Student: The target is a secreted protein from Geodermatophilaceae: MSSTSDRPILLLDVDGVLNAARVDLPQGWERGTFNGYVLSWNPTITARLRELHESGRVEIQWLTTWTTDADRLLAEPMGLPRGLVTHARADAAPTGFAGVFGGRSSWWKLAAARAVAEAEPDRRIVWVDDDLAEQAADTGDWLAAHPHVLVVAPDLFVGLTHEQLDAIEAWL

The starting design is a 79-residue minibinder: GVSAEVSNPAYPVHEKVAEKNLKEVFRRFLESGEDAATYTVERGNVEITIDAYRDGNRVTLIFRFEGVDVEYTVVIRLE

Where do they meet?

Tutor: The binder's first helix lies across the site, helped by strands and loops. The target offers an aromatic patch at F97 and F101, an acidic cluster at D130, D131 and E134 near L156 and F157, a strand from Y37 to L39, and a loop from N19 to V23. All structures and binding effects here are computed rather than measured.

Student: The first step swaps K to S at binder position 20. Would that outcompete the starting design?

Tutor: No, it is predicted to lose. Binder K20 forms salt bridges with target D131 and E134 and rests against L156, whereas serine only grazes E134. Losing both charge and reach probably explains the drop. The start remains the working design, on which the next swap is made.

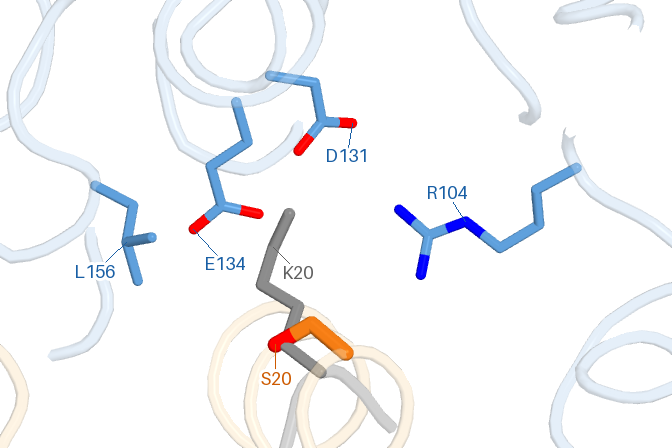
K to S at position 20, with the old side chain gray, the new one orange, and target R104, D131, E134 and L156 blue. Each close-up shows one of several predicted models, with close polar atoms joined by dashes; some don't hold up in repeat predictions, and the text doesn't count them.

Student: Does V to E at position 46 leave binding intact?

Tutor: Yes, predicted binding is essentially untouched. On this binder strand, glutamate keeps valine's contact with target F157 and adds V23, while binder K20 gains a salt bridge to target D130. Placing a charge beside nonpolar groups may offset those gains. Valine stays.

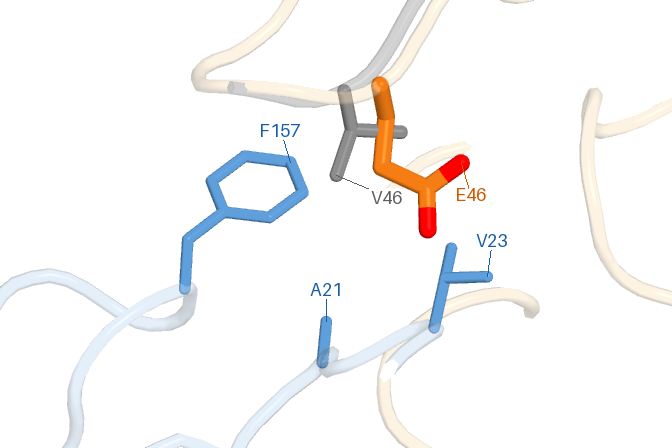
V to E at position 46, with target A21, V23 and F157.

Student: Would I to V at position 76 bind less well than the working design?

Tutor: No, it is expected to bind better. Both side chains reach target F101 from the binder's last strand, and binder V68 loses its steady contact with target V23. The smaller residue may fit the ring more comfortably, though the contacts do not establish why. V76 joins the working design.

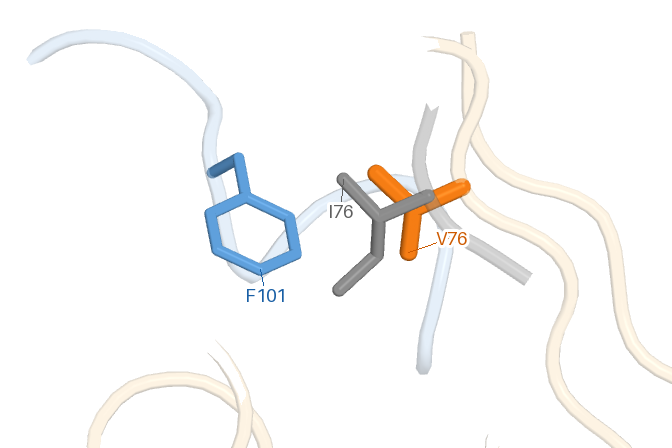
I to V at position 76, with target F101.

Student: After A to W at position 10, does binding go down?

Tutor: Yes, it goes down in the prediction. Either loop residue makes backbone hydrogen bonds with target G36 and V38 and touches Y37. The large ring finds no new partner and may be awkward to accommodate, so alanine stays.

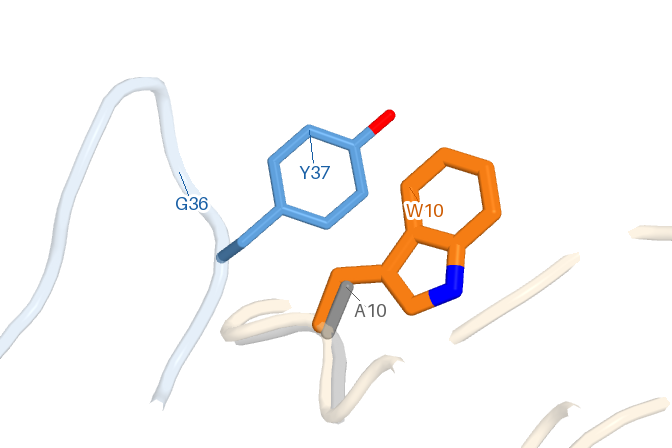
A to W at position 10, with target G36 and Y37.

Student: Explain briefly how Y to W at position 11 changes binding.

Tutor: It leaves modelled binding about as it is. Tyrosine in this loop leans on target V38, and tryptophan does the same while also reaching R31. Either ring seems to serve, and tyrosine is retained.

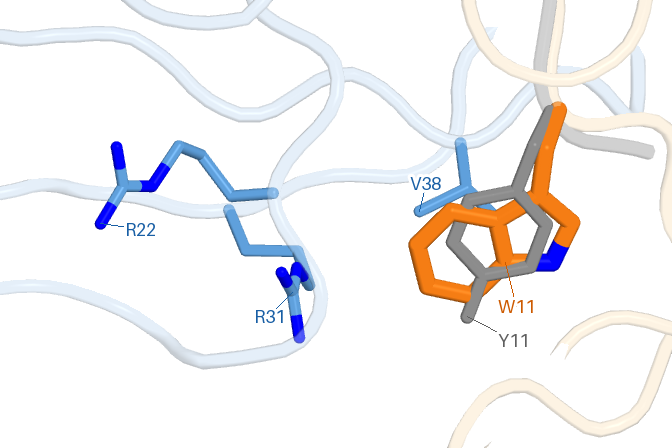
Y to W at position 11, with target R22, R31 and V38.

Student: Would A to I at position 4 outcompete the working design?

Tutor: No, the prediction has it losing. This first-strand position touches target F97 either way. Binder E19 gains a hydrogen bond to that residue's backbone and binder V68 regains target V23, but binder V2, P9 and K23 lose target F97, V38 and V100, respectively. The bulk may shift how the binder sits, and the swap is dropped.

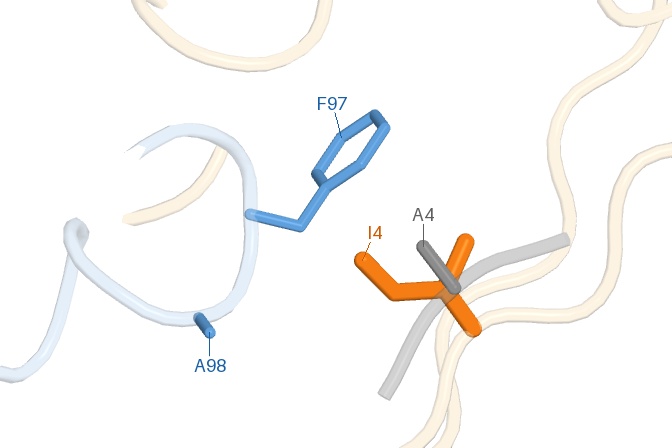
A to I at position 4, with target F97 and A98.

Student: Does L to I at position 78 preserve binding?

Tutor: Yes, computed binding hardly moves. Neither residue in this terminal loop has a lasting target contact, although binder V13 slips away from target L156. Leucine stays.

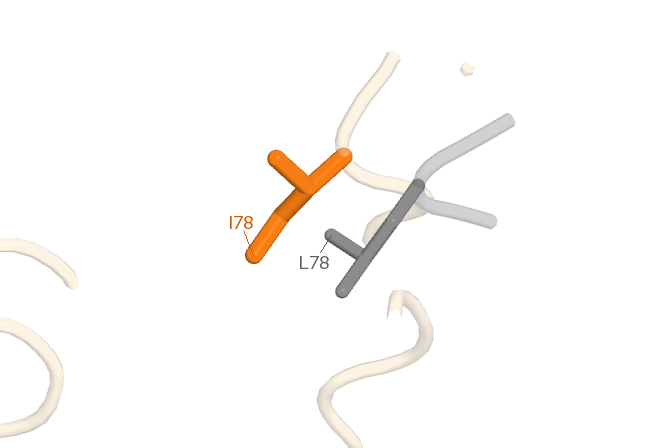
L to I at position 78, with no target residue near enough to draw.

Student: Would E to R at position 15 bind less well?

Tutor: Yes, it is predicted to. Both helix residues lie against target F97. With arginine, binder E19 gains a hydrogen bond to that residue's backbone, but binder P12 loses target L39 and binder K23 loses target F101. The longer, oppositely charged side chain may nudge the helix, so glutamate remains.

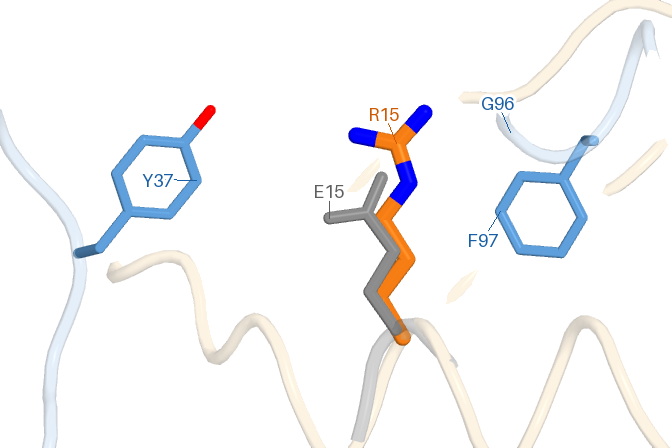
E to R at position 15, with target Y37, G96 and F97.

Student: The next step is V to L at position 68. Does binding fall?

Tutor: No, predicted binding rises instead. Valine in this loop only skims target R22 and V23, while leucine settles against V23. Binder H14 also gains contact with target R22 and a hydrogen bond to its backbone. The longer nonpolar side chain probably closes a gap, and L68 is carried forward.

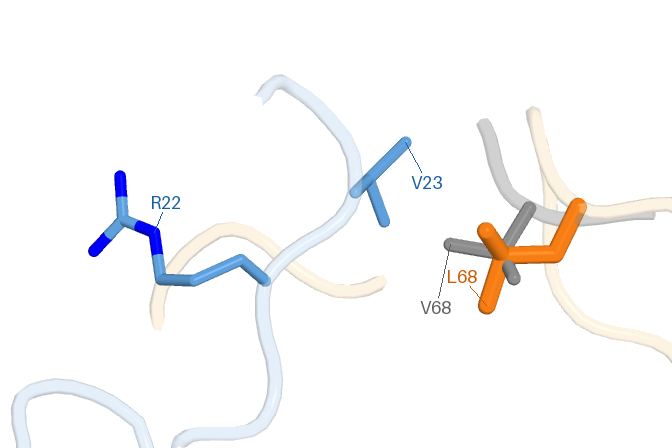
V to L at position 68, with target R22 and V23.

Student: With L68 in place, how does A to I at position 4 change binding?

Tutor: It erodes modelled binding again. Isoleucine keeps alanine's contact with target F97, and binder L22 now meets that ring too. The contacts do not explain the loss, but two setbacks suggest limited room here. Alanine stays.

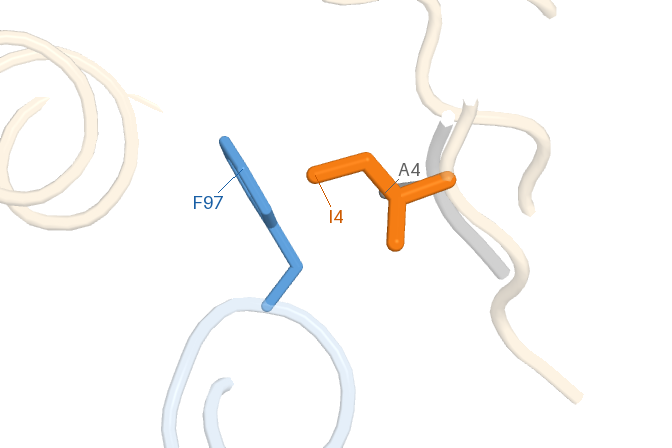
A to I at position 4, with target F97.

Student: Would A to F at position 10 outcompete the working design?

Tutor: No, it is expected to lose. The backbone hydrogen bonds to target G36 and V38 persist, as does the contact with Y37. Like tryptophan, phenylalanine seems to add unhelpful bulk where the backbone does the work, and it is set aside.

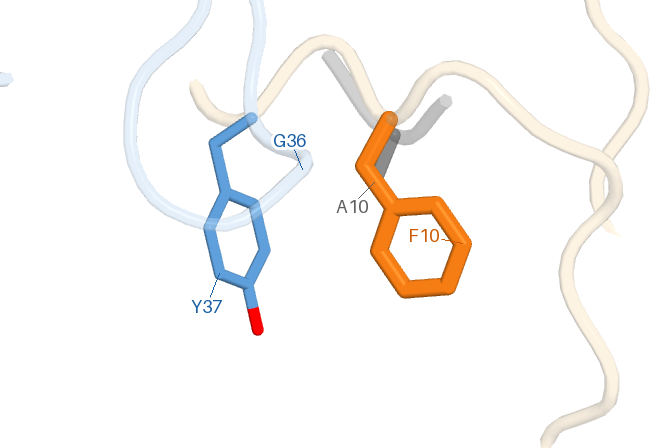
A to F at position 10, with target G36 and Y37.

Student: Does R to F at position 43 leave binding intact?

Tutor: No, it impairs predicted binding. Both residues meet target F157 from the binder's second strand. Binder V17 gains target L156, while binder K23 loses target F101. Arginine's positive charge may suit the aromatic ring and nearby acids better, so R43 stays.

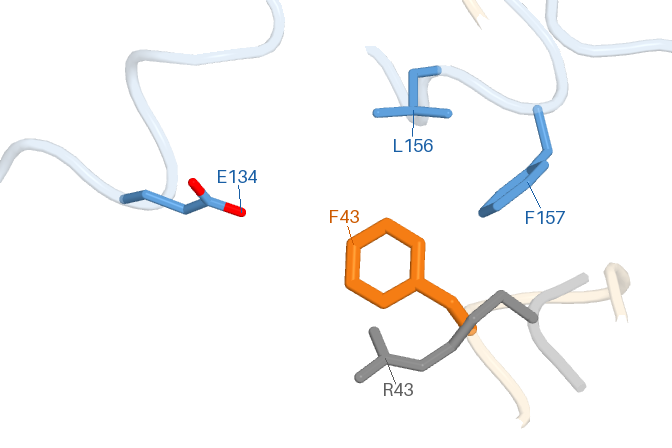
R to F at position 43, with target E134, L156 and F157.

Student: Would H to R at position 14 bind less well?

Tutor: Yes, far less well in the prediction. Histidine on the first helix nestles against target A21 and R22 and hydrogen bonds to the R22 backbone. The arginine variant cannot be placed reliably, so its contacts are unknown. Its length, or repulsion from target R22, could be responsible. Histidine is kept.

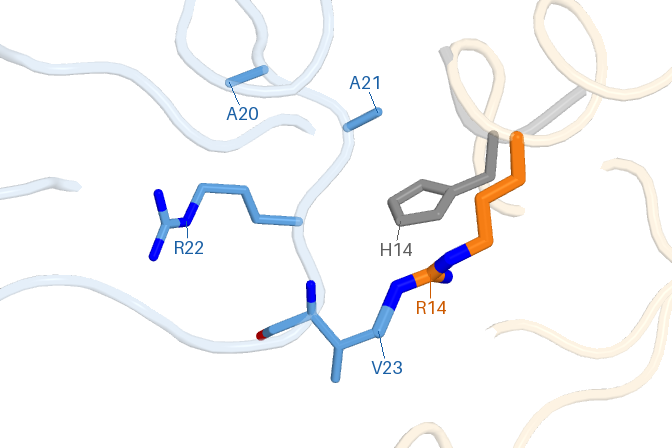
H to R at position 14, with target A20, A21, R22 and V23.

Student: After Y to S at position 11, does binding go down?

Tutor: Yes, computed binding drops. Serine scarcely reaches target V38, which tyrosine covers. Since tryptophan is tolerated, a broad side chain seems useful here, and tyrosine stays.

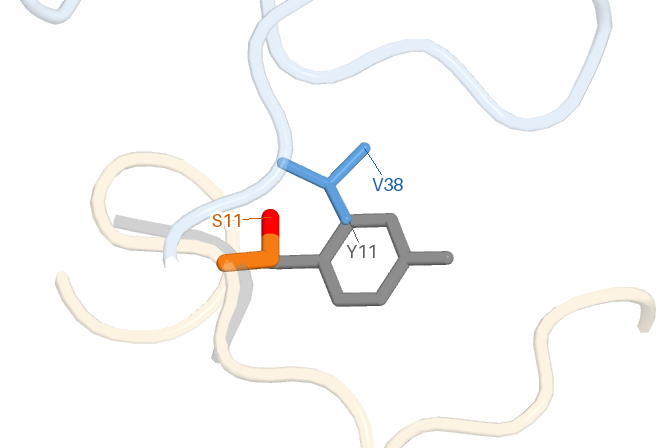
Y to S at position 11, with target V38.

Student: What does V to A at position 13 do?

Tutor: It boosts predicted binding. Valine contacts target D15, N19, A20, A21 and L156, while alanine keeps N19, A20 and A21. Binder K16 now rests against target D15 and L156, and binder V17 also reaches target L156. Trimming the side chain may let the helix settle more snugly. A13 enters the working design.

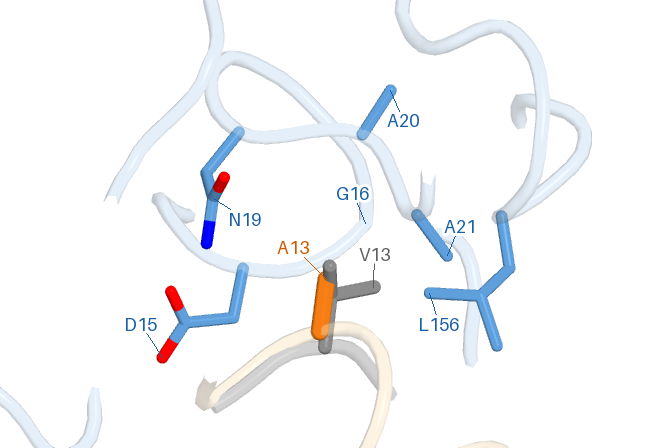
V to A at position 13, with target D15, N19, A20, A21 and L156.

Student: Would E to D at position 15 outcompete the working design?

Tutor: No, it is predicted to lose by a wide margin. Aspartate still touches target F97, but binder V2 loses target F97 and A98, and binder P9 loses target V38. The charge is unchanged, so shorter reach or aspartate's poorer fit in helices may be the cause. Glutamate stays.

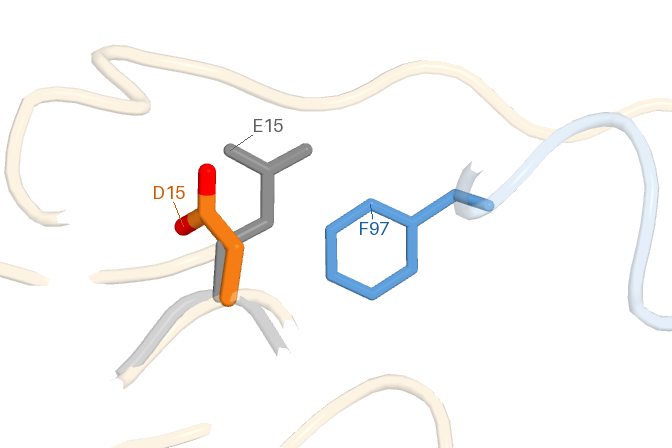
E to D at position 15, with target F97.

Student: Which design comes out best overall?

Tutor: The one combining I to V at position 76, V to L at position 68 and V to A at position 13. It is predicted to bind far better than the start, with a confidently modelled interface. Its sequence is: GVSAEVSNPAYPAHEKVAEKNLKEVFRRFLESGEDAATYTVERGNVEITIDAYRDGNRVTLIFRFEGLDVEYTVVVRLE

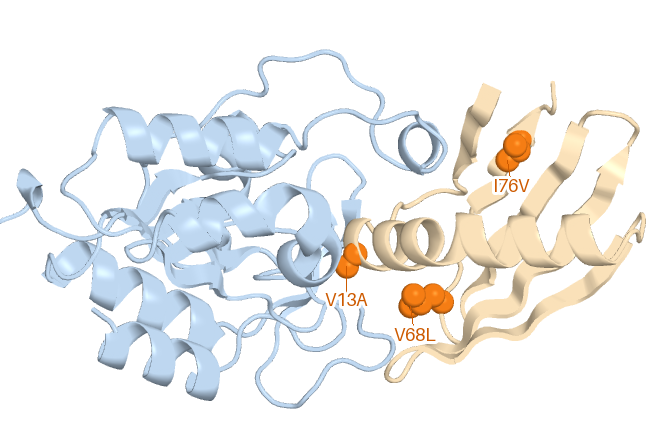
The final complex, with the target pale blue, the binder pale orange and the changed side chains as orange spheres.

Student: What does this target want from a binder?

Tutor: The predictions favor nonpolar cover for target F97 and F101, supplied by binder residues including V2, A4, A18, L22, F26, Y72, V74 and V76. Modest size helps there: alanine beats isoleucine at position 4, and valine beats it at 76. Binder K16 and K20 pair with the acidic cluster, though only K20 is tested.

Along the target strand, the predictions favor alanine at binder position 10, with its backbone hydrogen bonds, and an aromatic ring at 11. Against the target's N19 to V23 loop, they favor a small residue at binder position 13, histidine at 14 and leucine's reach at 68. They also favor keeping binder E15 and R43.

The binder swaps they disfavor most are arginine at 14 and aspartate at 15. Others to avoid are large rings at 10, serine at 11 or 20, arginine at 15 and phenylalanine at 43. An extra contact alone, as at 11 or 46, does not guarantee better predicted binding.